Side-chain replacements in a nanobody against a bacterial toxin

Target sequence: MRFNWNNEKNEKLKKTRGISFEDIVIAAENGNILDILENKSKEYKNQVILAVKFKNYIYAVPTVITENEFFLKTIFPSRKLTAKYLN

Starting nanobody: QVQLQESGGGLVQAGGSLRLSCAASGSPIWQYIMGWYRQAPGKQRELVAHSINPVDTDYADSVKGRFTISRDNAKNTVYLQMNSLKPEDTAVYYCNAEPKRILSPRRDYWGQGTQVTVSS

Co-folded model of the target and the binder:
């Protein structure tokens, strides 16, 4: 399992949301990726959503899966996923 | 590819308890529906419990209220707590990892099994 991302997007996330793709890698190593969910949008082929625990909240991480790589697209907090996994 | 190793089986008196463990390696368990199956002599292998994710689980009717499946993502391990054991629970118990459908390919991975024997 390998993670990759756009570096410019990562710098924006650090500044605007206080979380980075590196935090997702650490979460994976620490057992804090809780689930992988189907993206119900037909517009986003091969995209999934990782449900990731970080600082007592669940973040949704839209991700493109290729043969050997999870390409992380963005990170946003999810009230719905938090209610489900941290209830 | 995930490799599964069960442990914790053994001989136990009826009414007793056992905890089975399934240690996974090579792939993280959050990519899988994790399950326990069992096979008694002369019978077909049957589902005991599924853990779809940390909160969603299913159980066979014959074990509801007695058995509990759980996950430890940090240890990459799945457990089956078996309470109020009965002689009919005697079987080889197998751990199974079914990749989530969105994570083709669509093949299951199995452990080698651990024997549970419940004496009266």
């Amino acid at each position: 399992m390998r993670f990759n991302w756009n570096n410019e997007k990562n710098e924006k996330l650090k500044k605007t949301r206080g979380i980075s793709f590196e935090d997702i890698v650490i979460a994976a190593e620490n057992g804090n990726i809780l689930d992988i969910l189907e993206n119900k949008s037909k517009e986003y082929k091969n995209q999934v959503i990782l449900a990731v625990k970080f600082k007592n909240y669940i973040y949704a991480v839209p991700t493109v899966i290729t043969e050997n790589e999870f390409f992380l697209k963005t990170i946003f907090p999810s009230r719905k996923l938090t209610a489900k996994y941290l209830n | 590819q995930v490799q599964l190793q069960e442990s914790g089986g053994g001989l136990v008196q009826a009414g007793g308890s056992l905890r089975l463990s399934c240690a996974a390696s090579g792939s993280p368990i959050w990519q899988y529906i994790m399950g326990w199956y069992r096979q008694a002599p002369g019978k077909q292998r049957e589902l005991v419990a599924h853990s779809i994710n940390p909160v969603d689980t299913d159980y066979a009717d014959s074990v509801k209220g007695r058995f509990t499946i759980s996950r430890d993502n940090a240890k990459n391990t799945v457990y089956l707590q078996m309470n109020s054991l009965k002689p009919e629970d005697t079987a080889v118990y197998y751990c199974n990892a079914e990749p989530k459908r969105i994570l083709s390919p669509r093949r299951d991975y199995w452990g080698q099994g651990t024997q549970v024997t419940v004496s009266s």

The site on the toxin takes in the strand L34 to E38, including acidic D35, along with nearby I33, V48, L50 and F70 and the helical pair K84 and Y85. Numbering is sequential along each chain, with no antibody scheme. All structures and binding effects here are computed predictions, not experimental results. Each step alters the nanobody and is compared with the parent sequence, the best design so far.

Q: What impact does D56->H have on binding strength?

A: Predicted binding strength decreases. In CDR2, D56 forms a salt bridge with target K84, whereas histidine makes no lasting contact. Losing the negative charge beside that lysine is the likely cost.

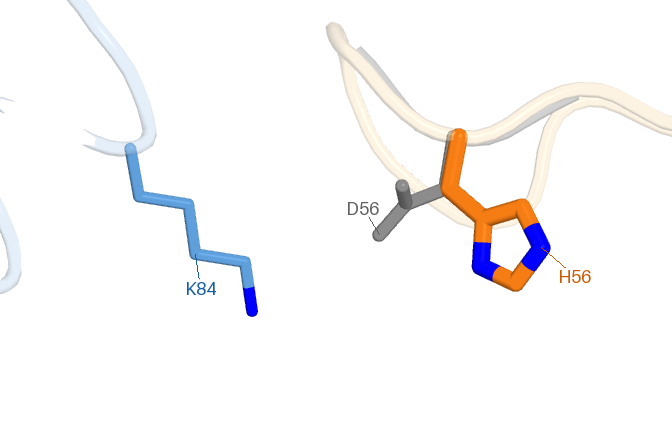
D56->H beside target K84, with the old side chain in gray, the new one in orange and target residues in blue. Dashes in these pictures mark polar contacts in a single prediction; the discussion ignores those that don't recur across predictions.

Q: Does the N53->I variant gain or lose affinity?

A: It loses a great deal of predicted affinity. N53, in CDR2, hydrogen-bonds to target D35 and rests against Y85. Isoleucine has no polar group to offer the aspartate, which may be why the variant finds no reliable binding position.

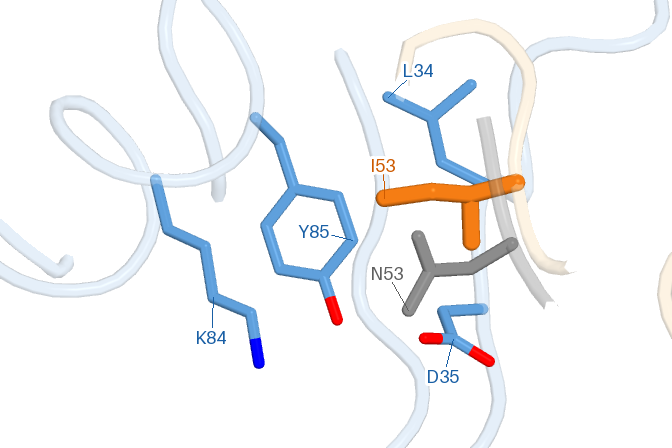
N53->I with target L34, D35, K84 and Y85.

Q: With I102->V, would the complex be more or less stable?

A: More stable, by prediction, and this becomes the parent sequence. In CDR3, isoleucine lies against target I36, L37, E38 and V48. Valine, one carbon shorter, keeps all but L37, so its contacts do not explain the gain.

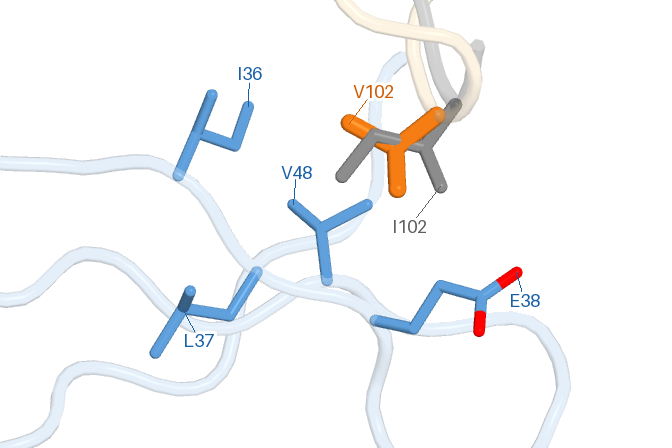
I102->V with target I36, L37, E38 and V48.

Q: How does W30->F affect binding strength?

A: Modelled binding is about unchanged, and W30 stays. This CDR1 tryptophan sits on a hydrophobic patch formed by target I33, I36, L50 and F70. Phenylalanine gives up L50 but reaches M1 and D35, while binder V102 gains target L37 and binder K100 slips off I36. A smaller aromatic ring seems to serve equally well.

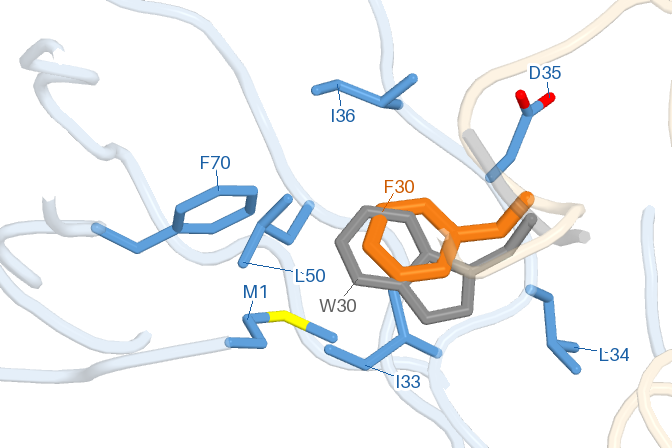
W30->F among target M1, I33, D35, I36, L50 and F70.

Q: Is affinity gained or lost with W30->R?

A: Predicted affinity falls sharply, and no dependable bound arrangement emerges. Arginine brings a flexible, charged side chain to the nonpolar patch that tryptophan covers, probably a poor chemical match.

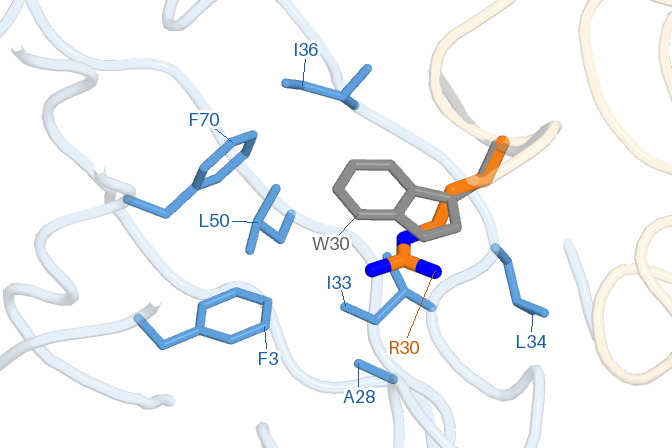
W30->R, laid onto the parent's pose, with target I33, I36, L50 and F70.

Q: Would V102->W make the complex more or less stable?

A: It is predicted to be about equally stable, so V102 remains. Tryptophan keeps valine's contacts with target I36, E38 and V48 and adds L37. Binder R101 also forms a salt bridge with target E38, and binder L103 meets target F70. The position evidently has room for bulk, though the added contacts bring no net benefit.

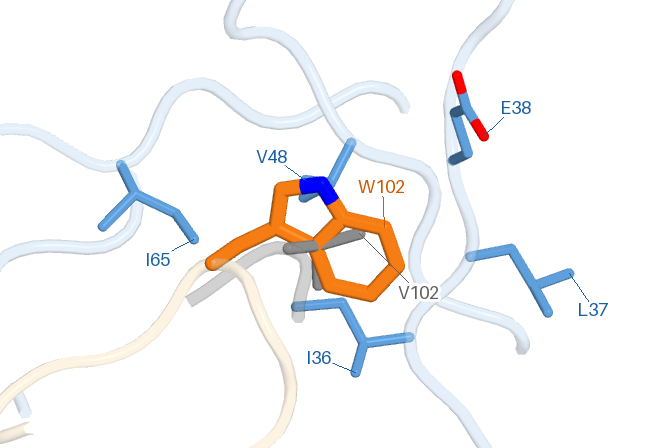
V102->W with target I36, L37, E38, V48 and I65.

Q: What does K100->R do to binding strength?

A: Computed binding strength decreases. K100, in CDR3, pairs with target D35 and leans on I36. Arginine keeps both interactions and adds a hydrogen bond to the I36 backbone, while binder L103 gains target F70. These contacts leave the decline unexplained, but preserving the charge is apparently not enough.

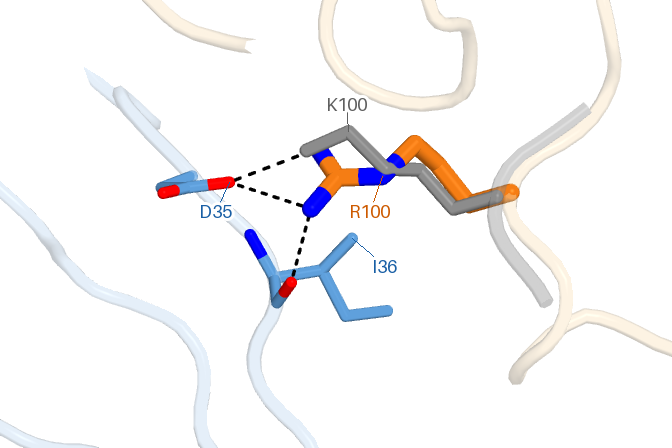
K100->R beside target D35 and I36.

Q: Does W30->M raise or lower affinity?

A: It lowers predicted affinity greatly, leaving the nanobody without a well-defined placement. Methionine is hydrophobic but lacks a broad, rigid face, which suggests that the target patch around I36 and F70 needs shape as well as nonpolar character.

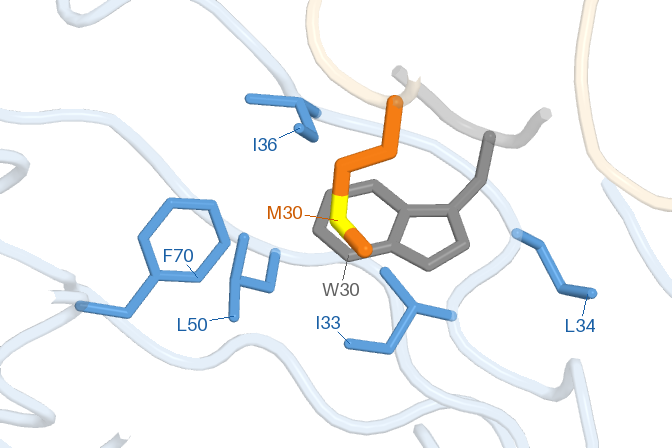
W30->M with target I33, L34, I36, L50 and F70.

Q: If L103->E goes in, is the complex more or less stable?

A: Much less stable in the prediction. L103, in CDR3, touches target I36, while glutamate holds no steady contact. Neighboring binder V102 loses target I36, E38 and V48, and binder R101 moves against target I36 and I65. A negative charge near this hydrophobic surface seems to displace the loop.

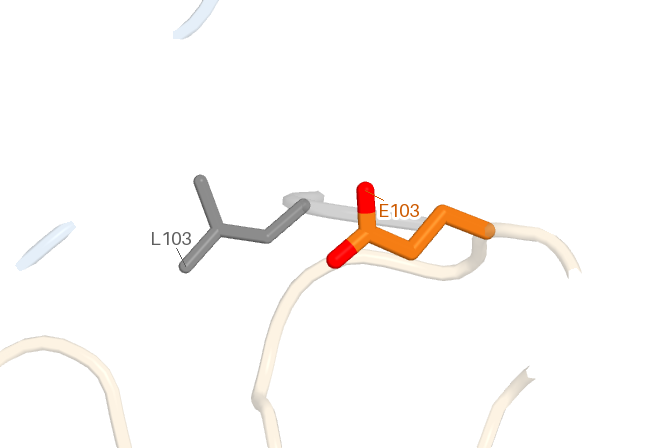
L103->E, with the old binder laid onto the new pose and no target residue close enough to draw.

Q: What is the effect of W30->Y on binding strength?

A: Predicted binding weakens greatly. Tyrosine retains target I33 and I36 but loses L50 and F70. Binder P54 also parts from target Y85, and binder K100 from I36. Since phenylalanine is tolerated, the likely problem is tyrosine's hydroxyl in nonpolar surroundings.

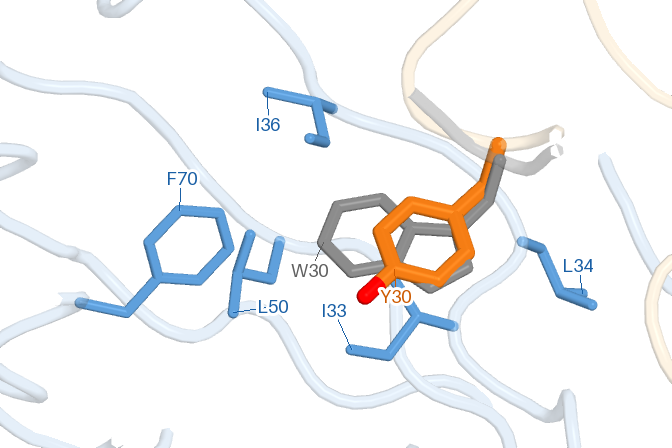
W30->Y with target I33, L34, I36, L50 and F70.

Q: Does the L103->I variant gain or lose affinity?

A: Neither; predicted affinity is roughly conserved, and L103 is kept. Where leucine rests on target I36, isoleucine only grazes I36 and I65, and binder R101 gains a salt bridge with target E38. A similar aliphatic side chain appears sufficient.

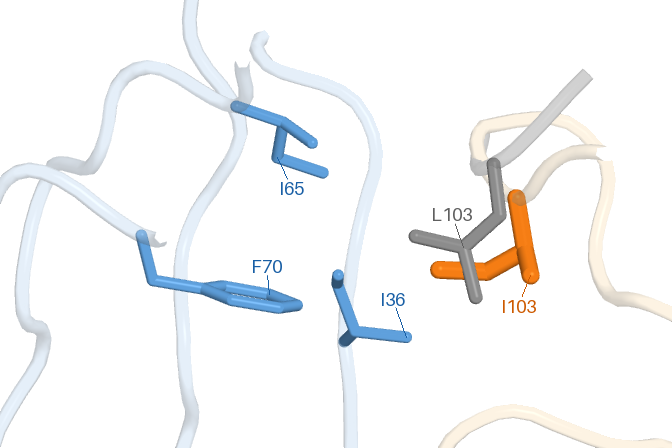
L103->I near target I36, I65 and F70.

Q: Would I33->V in the nanobody make the complex more or less stable?

A: The modelled complex is about equally stable, and the parent sequence stands. Neither side chain at this CDR1 position makes sustained contact with the toxin, so trimming a carbon presumably leaves the interface undisturbed.

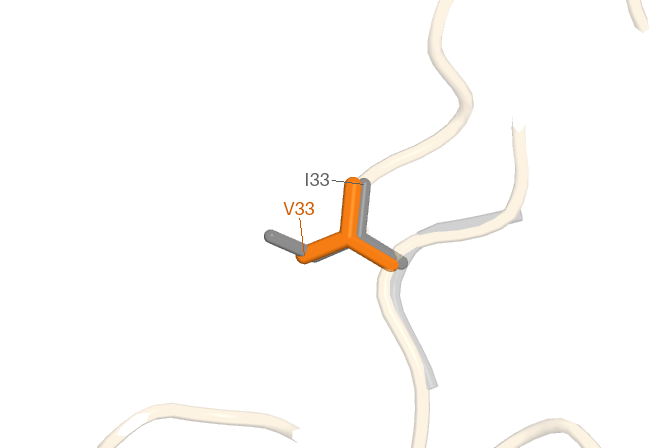
Binder I33->V, with no target residue close enough to draw.

Q: How does binding strength respond to N53->Y?

A: It drops steeply in the prediction, with no convincing docked position. In the current parent, N53 hydrogen-bonds to both target D35 and Y85. Tyrosine can form hydrogen bonds too, but its hydroxyl sits much farther out. Together with the isoleucine result, this suggests a need for a compact polar group.

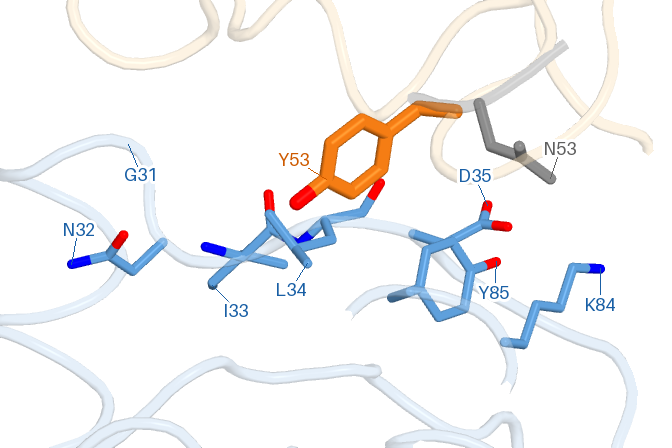
N53->Y, laid onto the parent's pose, with target L34, D35, K84 and Y85.

Q: Is affinity gained or lost with W30->I?

A: Much of the predicted affinity is lost. Isoleucine touches target I33 and I36 but misses L50 and F70. Binder K100 and V102 both lose their packing on target I36, and binder P54 leaves Y85. The short, branched side chain probably cannot span the patch, loosening the other loops as well.

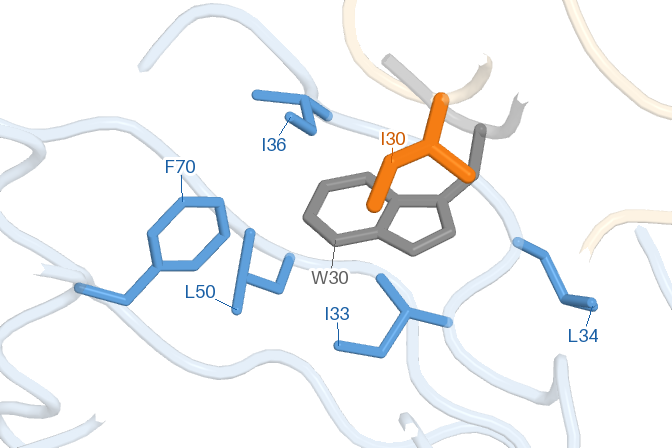
W30->I with target I33, L34, I36, L50 and F70.

Q: With L103->P, would the complex be more or less stable?

A: Less stable, as modelled. Proline gives up leucine's contact with target I36, and binder V102 comes away from I36 and V48. As with glutamate, the disturbance reaches the neighboring residue, here perhaps because proline constrains the loop's backbone.

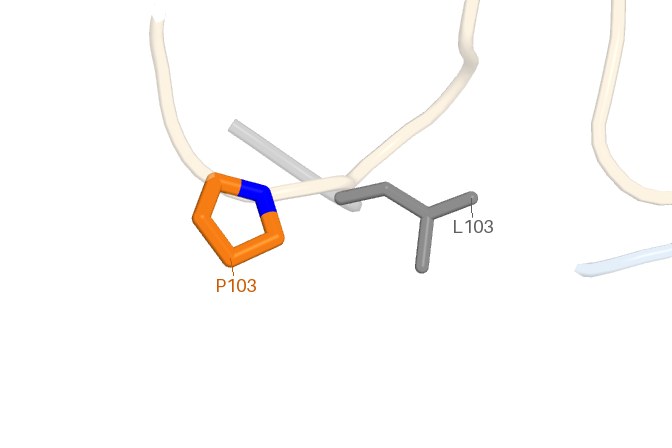
L103->P, with the old binder laid onto the new pose and no target residue close enough to draw.

Q: What impact does Q31->L have on binding strength?

A: Predicted binding strength increases, and the variant becomes the parent sequence. In CDR1, glutamine only brushes target I36 and F70, whereas leucine settles against both. Binder V102 gains target L37, though binder P54 loses Y85. Exchanging a polar amide for hydrocarbon plausibly extends the hydrophobic coverage that W30 provides.

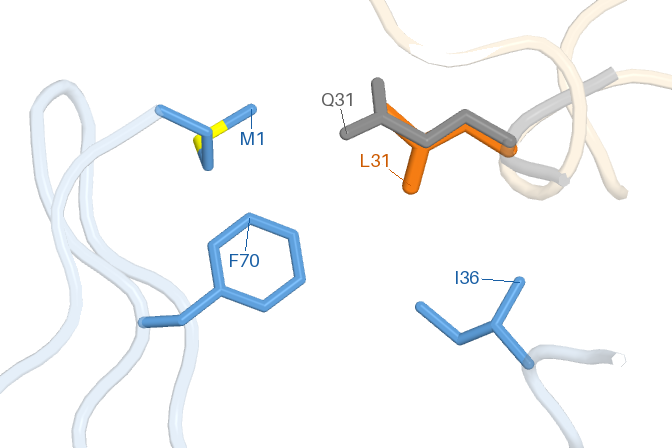
Q31->L with target M1, I36 and F70.

Q: With L31 in place, does W30->F gain or lose affinity?

A: Neither; computed affinity is about the same, and W30 is retained. Phenylalanine again trades target L50 for M1 and D35 while holding I33, I36 and F70. Binder P54 regains target Y85, and framework N73 loses its hydrogen bond to the backbone of target I33. The two rings seem comparably suitable with either neighbor.

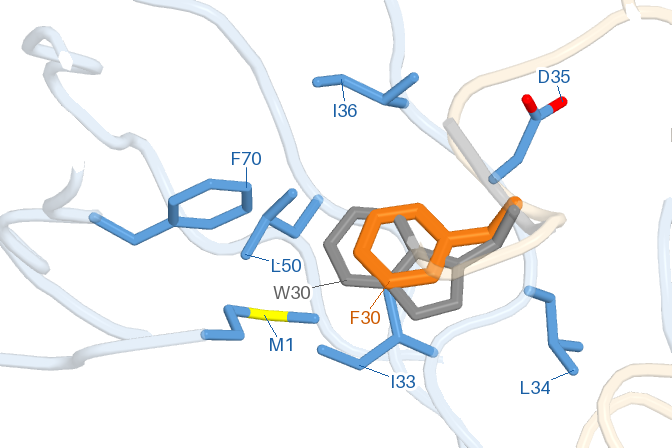
W30->F in the L31 parent, among target M1, I33, D35, I36, L50 and F70.

The best design carries Q31->L + I102->V. It is predicted to bind far better than the starting nanobody, and its interface is modelled with confidence.

Final nanobody: QVQLQESGGGLVQAGGSLRLSCAASGSPIWLYIMGWYRQAPGKQRELVAHSINPVDTDYADSVKGRFTISRDNAKNTVYLQMNSLKPEDTAVYYCNAEPKRVLSPRRDYWGQGTQVTVSS

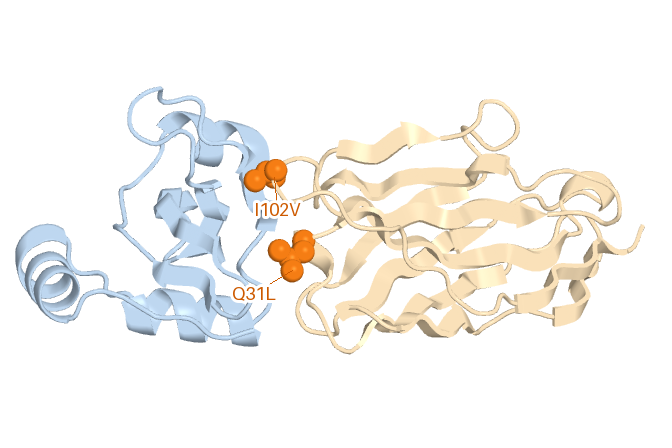
The whole final complex, with the target in pale blue, the binder in pale orange and the replaced side chains as orange spheres.

For this target, the predictions favor covering the hydrophobic patch of I33, I36, L50 and F70 with tryptophan or phenylalanine at binder position 30, supported by leucine at 31. Tyrosine, arginine, methionine and isoleucine at 30 are all strongly disfavored.

They also favor precise polar partners: binder N53 and K100 for target D35, and binder D56 for target K84. Isoleucine or tyrosine at 53, histidine at 56 and even arginine at 100 are best avoided. Binder P54, V55 and N73 complete this side of the interface but remain untested.

Along the target strand from I36 to E38, the predictions favor valine at binder position 102, with tryptophan about equal and isoleucine poorer. Position 103 does best with leucine or isoleucine, since glutamate and proline weaken predicted binding and cost V102 some or all of its hold on the toxin.